Minibinder design against a thioredoxin-like fold protein from Nitidulidae

The target was a thioredoxin-like fold domain-containing protein from Nitidulidae, possibly a single domain of it.

Target sequence: MDTLTGCQVLKKDGKLKNAEDILNPKITTVIYLFTAGHVTGRDIVLKTLKKVYHESKRRGGSWEVFFVSSDKSEEAFKAEFFSDKHGNWYALPYNDPRCEELRYKYNISSLPNVVVVRTDGEVVTLNGREDLESIGINVIVTWG

Starting binder sequence: SNLTPEERAIRAAEAAEAFFALKKLLLATKDREKKRQTLEQFKTFFRRNGSLEPLREDFERTVAKVEAELA

Here is the predicted structure of the unmutated complex.
């Protein structure tokens, strides 16, 4: 949460929005999605996350997802984020300095990776990729 | 809560199913660092879900087993 203070994020319609406006009191859980278009194995993670994100919105919408790209060009970033593989969530702008800050903060050493945190600062899991691959849609319950 | 008794029962069953799924993941995880992190997730999940109280003995045995493995 504090890492996104003052940050603008990209919506799939191409518009920038203030992260503070997106993270209203209803949002209790922030999901950081670390990946890139060239990353092998991202498809099952994205498919499952998209499904559970949709279910979260149906149950009242207490989750928000932020894509933190490691794409090697802005063109690759746009091709990835605007594809149908990504749900109707948000991305940090390409090369936003907060991308490196988040990768450092959560010790991101392999991709894809998913980190789930509460807006009060508590970490739910640093291993959200494994959760999505192993637990599947039941993460709607384990992530809370 | 604004849940009906039937909805509350469904959510309790979901929590129990999720408990066993997370337990299975925890026990199957080989990487020690990831296992420690999953153990913390398991503890937090149990603490946040009061409906899991009937599973307290299973929870405590599992935590003790994993902590011994990581010692």
């Amino acid at each position: 949460m504090d890492t996104l203070t003052g940050c603008q994020v990209l919506k799939k319609d191409g518009k920038l929005k203030n992260a503070e406006d997106i993270l209203n009191p209803k949002i209790t859980t922030v999901i950081y999605l670390f990946t890139a278009g060239h990353v092998t194995g991202r498809d099952i993670v994205l498919k499952t996350l998209k499904k559970v994100y949709h279910e979260s919105k149906r149950r009242g919408g207490s989750w928000e997802v932020f894509f933190v790209s490691s794409d090697k060009s802005e063109e690759a970033f746009k091709a990835e984020f605007f594809s149908d593989k990504h749900g109707n969530w948000y991305a940090l702008p390409y090369n936003d300095p907060r991308c490196e800050e988040l990768r450092y903060k959560y010790n991101i050493s392999s991709l894809p990776n998913v980190v789930v945190v509460r807006t009060d600062g508590e970490v739910v899991t640093l291993n959200g990729r494994e959760d999505l691959e192993s637990i599947g849609i039941n993460v709607i319950v384990t992530w809370g | 809560s604004n849940l009906t008794p039937e909805e509350r029962a469904i959510r309790a069953a979901e929590a129990a199913e999720a408990f066993f799924a997370l337990k299975k993941l925890l026990l199957a995880t080989k990487d020690r660092e990831k296992k420690r992190q999953t153990l913390e997730q398991f503890k937090t999940f149990f603490r946040r879900n009061g409906s899991l109280e009937p599973l307290r003995e299973d929870f405590e045995r599992t935590v003790a087993k994993v902590e011994a493995e990581l010692a």

All structures were predicted, and every effect on binding was judged from those models rather than measured.

Variant 1. The binder's Gly50, a loop residue with no lasting target contact, was swapped to Pro. In summary, the predicted change was neutral. Pro50 also stayed clear of the target. Proline restricts the backbone where glycine frees it, and this loop apparently accepted either. The starting design remained the template.

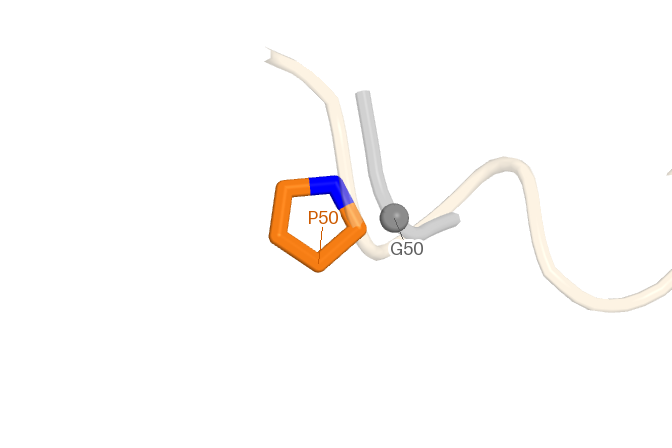
Gly50 to Pro, with no target residue near enough to draw; close-ups show the old side chain in gray, the new one in orange and target residues in blue. These views use one predicted model apiece and draw its polar contacts as dashes; the description keeps to bonds found in a majority of the models.

Variant 2. Phe45 to Arg replaced a ring on the binder's second helix that lay against the target's Val141 and Thr142. Our calculations indicated that the swap strongly disfavored complex formation. No reliable binding arrangement emerged. The ring had covered a largely nonpolar patch, where a charged group would probably lose water without gaining a partner.

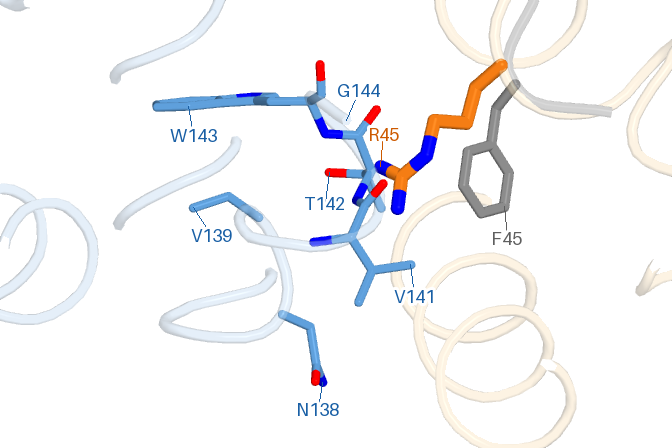
Phe45 to Arg, overlaid on the template's pose, near target residues including Val141, Thr142 and Trp143.

Variant 3. Three swaps came together: Glu14 to Ser, Leu25 to Arg and Arg48 to Ile. Glu14 had formed a salt bridge with the target's Arg59, Leu25 had rested on its Asp131 and Ile135, and Arg48 had paired with its Glu122 while lying against the like-charged Arg118. With these swaps in, the binder was predicted to be far weaker. It could not be placed with confidence. Losing charge pairs while putting a charge beside Ile135 could explain this, but no single swap could be blamed.

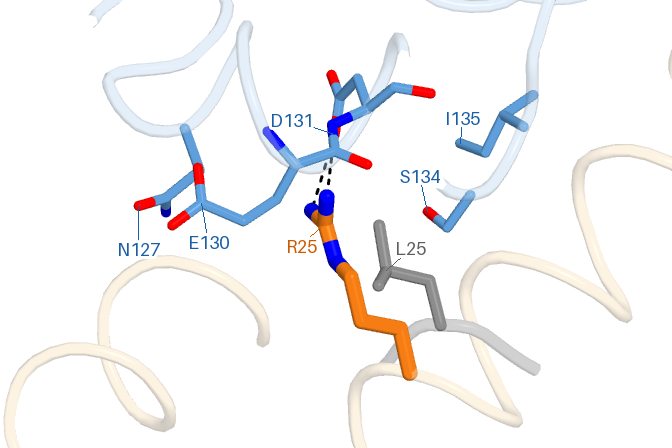
Leu25 to Arg, with the target's Glu130, Asp131, Ser134 and Ile135.

Variant 4. Glu17 to Arg reversed a charge on the binder's first helix, at a residue that only grazed the target's Asn138. The resulting binder was expected to grip about as firmly as the template, which was retained. Arg17 grazed Asn138 too, suggesting a peripheral position where the sign of the charge mattered little.

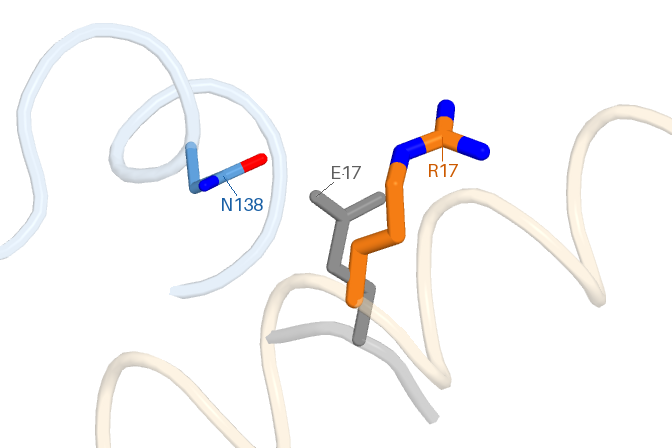
Glu17 to Arg, beside the target's Asn138.

Variant 5. This variant combined Lys34 to Arg, Phe45 to Trp and Asn49 to Asp. Lys34 had touched the target's Asn127 and formed a salt bridge with its Glu130, Phe45 had covered Val141 and Thr142, and Asn49, in a loop, had made no lasting contact. Predicted affinity increased, and this became the template. Trp45 covered the same patch and added a hydrogen bond to the backbone of Val141, which a phenylalanine ring cannot donate. Asp49 brushed Val141, Arg34 met Asn127 and Glu130 only lightly, and the binder's Ala18 gained contact with the target's Asn138. The tryptophan offered a plausible explanation, though it was never tested alone.

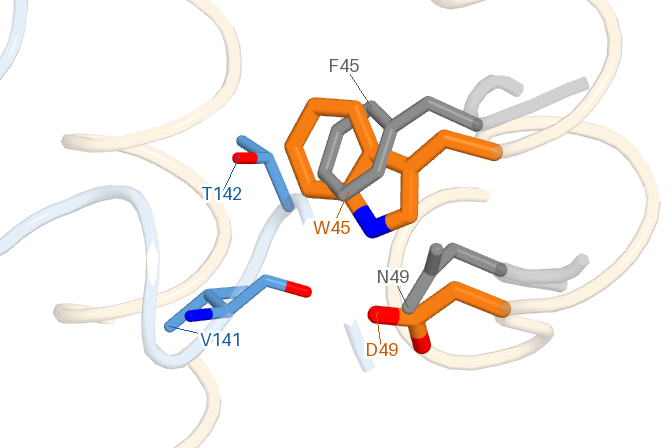
Phe45 to Trp and Asn49 to Asp, with the target's Val141 and Thr142.

Variant 6. Gln37, on the binder's second helix, was hydrogen-bonded to the target's Asn127 and was swapped to Glu. In summary, the prediction was a setback. Glu37 kept the bond, but the binder's Arg48 lost its packing against the target's Arg118. A negative charge may have been unwelcome on a face bearing the target's Glu130 and Asp131, although the local contacts did not explain the drop.

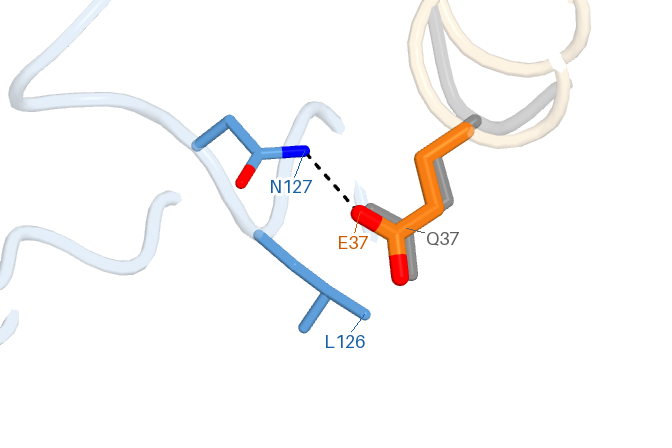
Gln37 to Glu, with the target's Leu126 and Asn127.

Variant 7. Glu14 to Asp shortened the first-helix side chain that paired with the target's Arg59. Our calculations indicated that this disfavored complex formation. Asp14 lost the salt bridge and merely skimmed the target's Val141. Elsewhere, the binder's Trp45 lost its backbone hydrogen bond and its Arg48 slipped off Arg118. With the charge unchanged, the likely problem was reach, as aspartate is one methylene shorter.

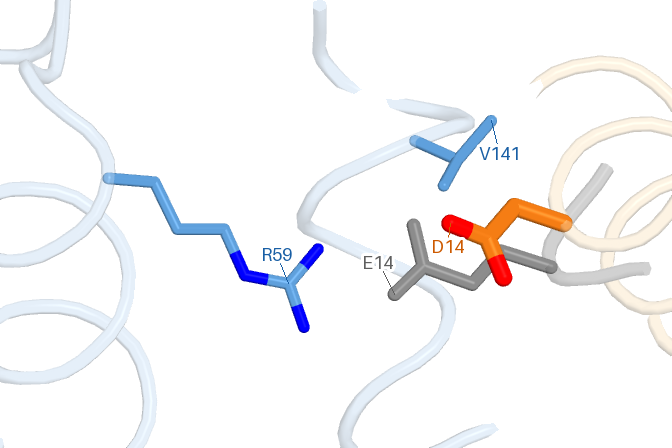
Glu14 to Asp, with the target's Arg59 and Val141.

Variant 8. The swaps were Leu22 to Gln, Leu25 to Met and Arg48 to Met. In the template, Leu22 met the target's Thr142, Leu25 sat against its Glu130, Ser134 and Ile135, and Arg48 lay along its Arg118 with salt bridges to Asp120 and Glu122. Together the swaps left a much weaker predicted binder. No dependable complex was found. Glutamine made a nonpolar contact polar, and methionine at 48 could not pair with acids, but their separate costs remained unknown.

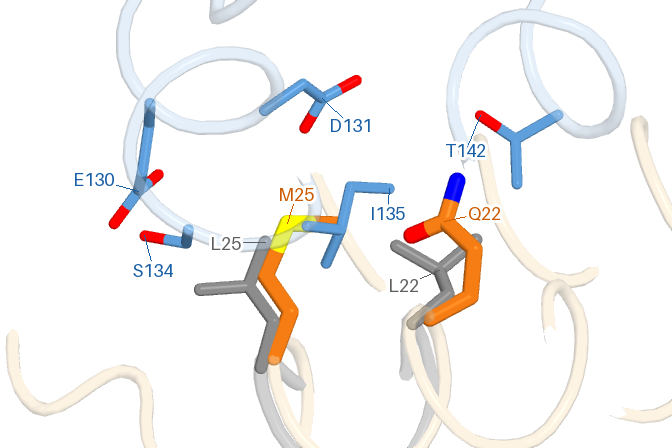
Leu22 to Gln and Leu25 to Met, overlaid on the template's pose, with the target's Glu130, Ser134, Ile135 and Thr142.

Variant 9. Gln37 to Trp put a large ring in place of the amide bonded to the target's Asn127. This yielded a binder expected to grip far less firmly than the template. Its position on the target was uncertain. A rigid indole probably could not fit against this target loop where the slender glutamine had.

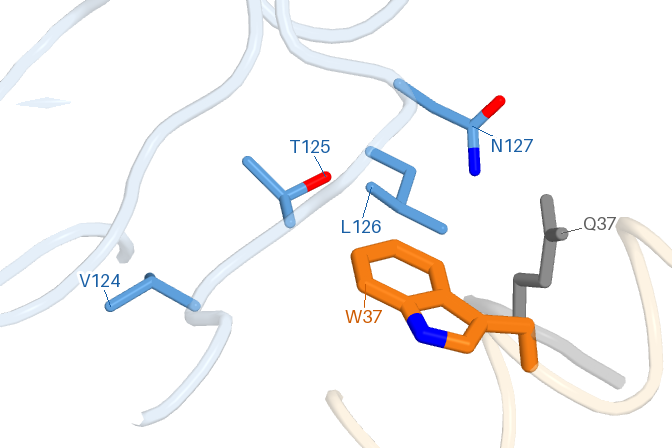
Gln37 to Trp, beside the target loop from Val124 to Asn127.

Variant 10. Gly50 to Pro was tried on the template from variant 5, where the glycine still had no regular target contact. Predicted affinity rose, and the swap was carried forward. Pro50 made no contact either, so the interface did not explain the gain. Because the same swap had been neutral in variant 1, any benefit from a stiffer loop presumably depended on the intervening changes, perhaps the adjacent Asp49.

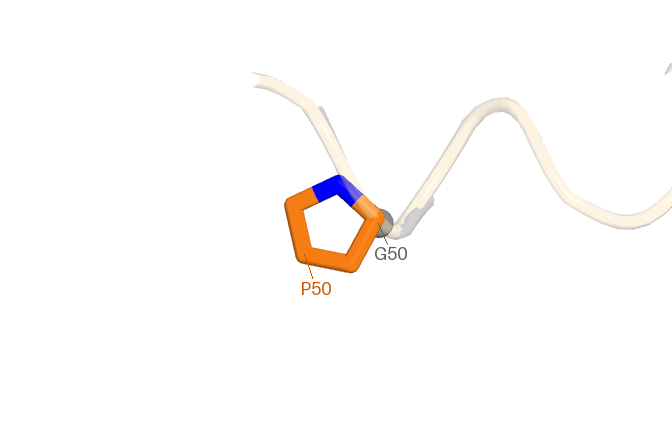
Gly50 to Pro, with no target residue within drawing range.

Variant 11. Thr44 to Leu enlarged a second-helix residue that rested against the target's Glu122. The modelled result was a setback. Leu44 still met Glu122, while the binder's Gln37 lost contact with the target's Leu126. A bulkier nonpolar group may have crowded the acid while offering it no polar partner.

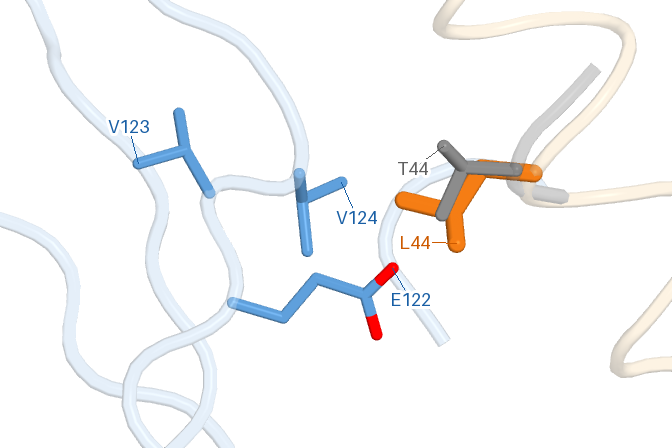
Thr44 to Leu, with the target's Glu122, Val123 and Val124.

Variant 12. Leu25 to Ile altered the branching of the binder side chain that spanned the target's Glu130, Ser134 and Ile135. Our calculations indicated that complex formation became less favorable. Ile25 reached only Ser134, and the binder's Gln37 again parted from Leu126. Isoleucine branches nearer the backbone, so shape seemed to matter here as well as hydrophobicity.

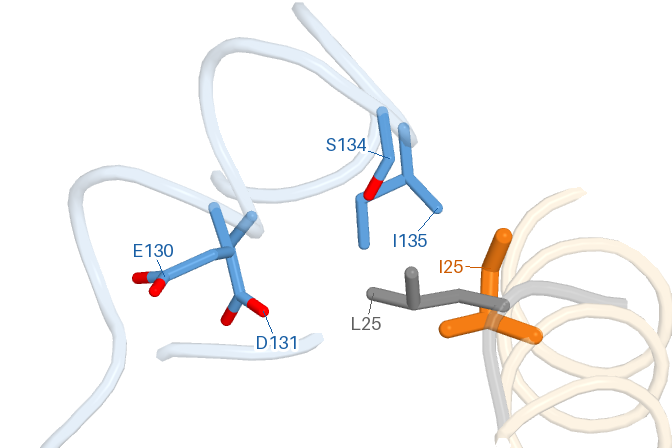
Leu25 to Ile, with the target's Glu130, Asp131, Ser134 and Ile135.

Variant 13. Asp49 to Ala trimmed a binder loop residue that just brushed the target's Val141. With this swap in, the binder was predicted to be far weaker. Ala49 had no lasting target contact, but so faint a touch hardly accounted for the loss. Aspartate, like the original asparagine, can hydrogen-bond to nearby backbone, and it may have braced the turn after the second helix.

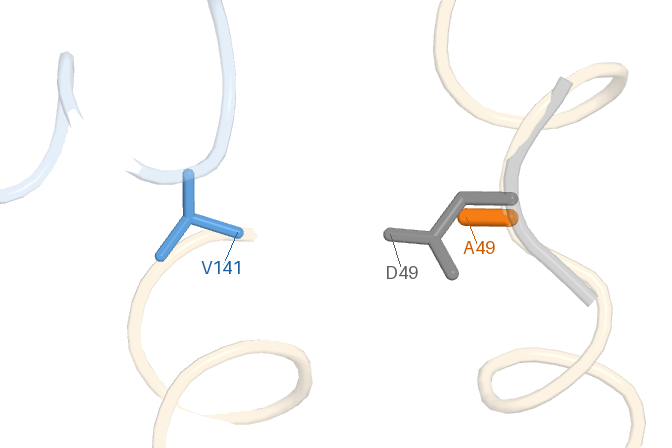
Asp49 to Ala, near the target's Val141.

Variant 14. Arg47 to Lys kept the charge of a second-helix residue then in only light contact with the target's Glu122. The binder was expected to hold about as firmly as the template, which stayed unchanged. Lys47 lost that contact, suggesting that it had contributed little.

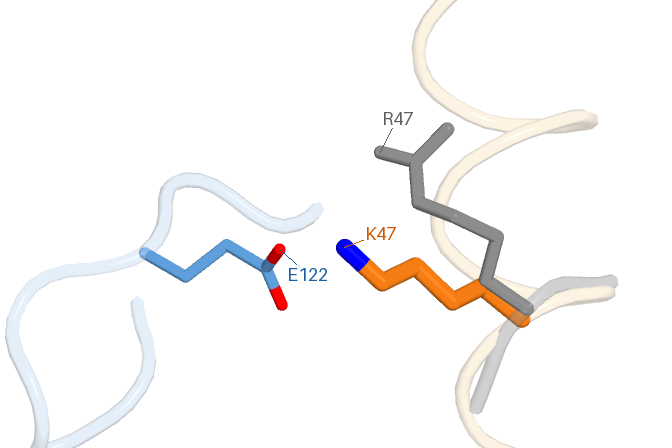
Arg47 to Lys, near the target's Glu122.

Variant 15. Ala18 to Val, Leu22 to Thr and Leu25 to Trp all fell on the binder's first helix. On the target, Ala18 had met Asn138 and Val141, Leu22 had met Thr142, and Leu25 had spanned Glu130, Ser134 and Ile135. Predicted affinity fell sharply. The binder shifted, with Val18 keeping its partners, Thr22 skimming Ile135 and Trp25 hydrogen-bonding to the backbone of Ser134. Although the binder's Glu14 and Arg48 gained contacts, its Ala21 left Ile135 and its Gln37 left Leu126 and Asn127. The reshaped helix face probably no longer fitted, and new hydrogen bonds did not compensate.

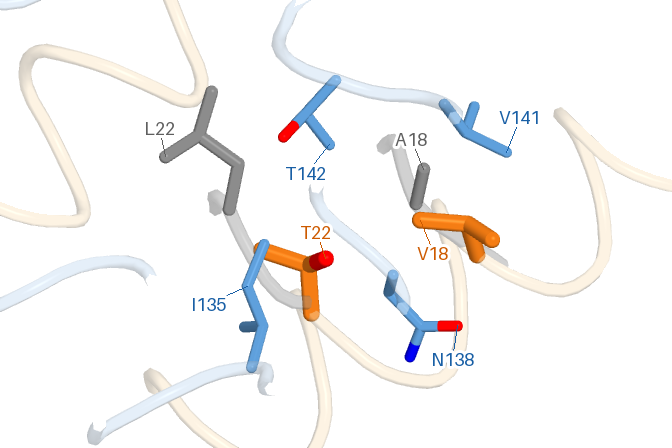
Ala18 to Val and Leu22 to Thr, with the target's Ile135, Asn138, Val141 and Thr142.

Variant 16. Thr44 to Gly removed the binder side chain resting on the target's Glu122. In summary, the prediction was an improvement, and this became the template. Gly44 scarcely met Glu122, and the binder's Arg11 now lay against the target's Arg59. Binder Gln37 lost Leu126, as it had with leucine at 44, and binder Arg48 lost its salt bridge to Asp120. These contacts did not readily explain the gain. Taken with variant 11, it suggested that room beside Glu122 outweighed glycine's usual cost in a helix.

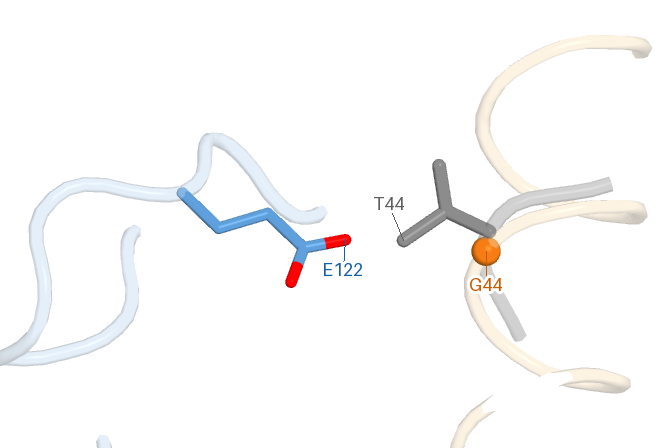
Thr44 to Gly, beside the target's Glu122.

Variant 17. The swaps were Leu22 to Tyr, Thr29 to Val and Asp49 to Ser. Leu22 had rested on the target's Thr142, while the loop residues Thr29 and Asp49 had grazed its Glu130 and Val141, respectively. Our calculations indicated that the combination strongly disfavored complex formation. Tyr22 reached Ile135 as well as Thr142, Val29 still grazed Glu130, and Ser49 made no lasting contact. The binder's Gln41 traded its hydrogen bond to Asp131 for bonds to Thr125 and the Leu126 backbone, and its Ala21 left Ile135. Given variant 13, losing Asp49 was a reasonable suspect, though the bulky tyrosine could also have contributed.

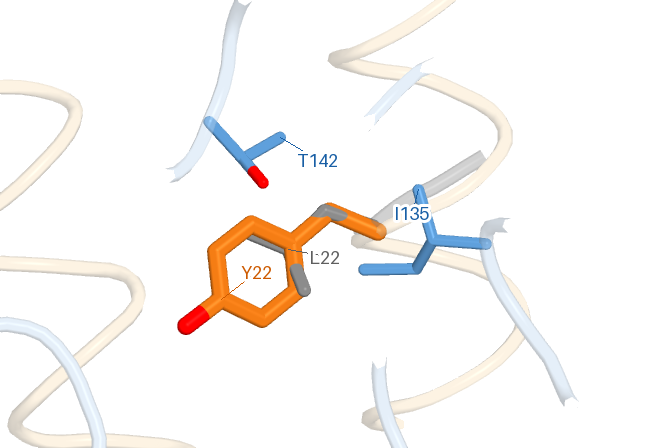
Leu22 to Tyr, with the target's Ile135 and Thr142.

Variant 18. This variant combined Arg11 to Lys, Gln37 to Glu and Thr62 to Val. Arg11 had lain against the target's like-charged Arg59, Gln37 had bonded to its Asn127, and Thr62, on the third helix, had no regular target contact. With these swaps in, predicted binding was about the same, and the template was retained. Lys11 lost contact with Arg59, Glu37 kept its bond and Val62 stayed clear. Relief of repulsion may have offset the cost of Glu37 seen in variant 6, or the newer template may have tolerated it better.

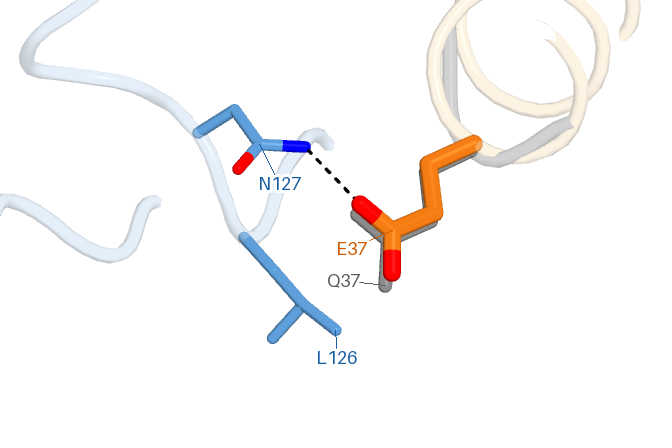
Gln37 to Glu, with the target's Leu126 and Asn127.

The best design was variant 16, carrying Lys34 to Arg, Thr44 to Gly, Phe45 to Trp, Asn49 to Asp and Gly50 to Pro. It was predicted to bind far better than the starting design, with a confidently modelled interface.

Final binder sequence: SNLTPEERAIRAAEAAEAFFALKKLLLATKDRERKRQTLEQFKGWFRRDPSLEPLREDFERTVAKVEAELA

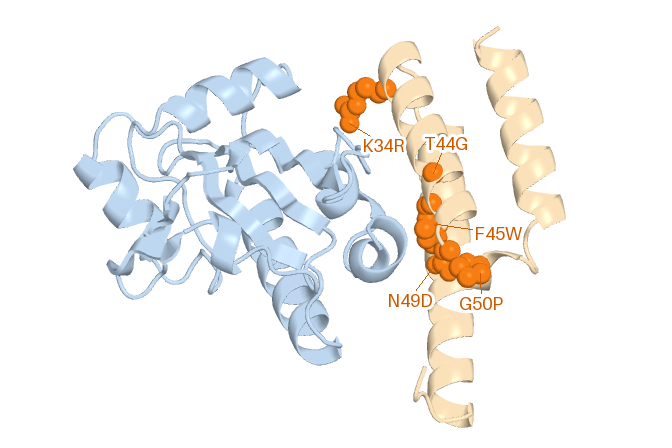
The whole final complex, with the target in pale blue, the binder in pale orange and side chains that differ from the start as orange spheres.

Overall, the predictions favored a close nonpolar fit over the target's Ile135, Val141 and Thr142. On the binder, that meant alanine at 18 and 21, leucine at 22 and 25, and an aromatic ring at 45, with tryptophan also able to bond to the Val141 backbone. Of the leucines, only Leu25 was tested alone. Around this core, the preferred design paired the binder's Glu14 with the target's Arg59, Arg34 with Glu130, Gln37 with Asn127, Gln41 with Asp131, and Arg47 and Arg48 with Glu122.

The models also favored glycine at binder position 44 and Asp49 followed by Pro50, despite little or no target contact, and they tolerated the swaps tried at 17 and 47. They argued against arginine at 45, tryptophan at 37, leucine at 44, isoleucine at 25, a shorter acid at 14 and alanine at 49. Glutamate at 37 brought no predicted benefit, and every combined swap that replaced Leu22, Leu25 or Arg48 was predicted to bind far worse.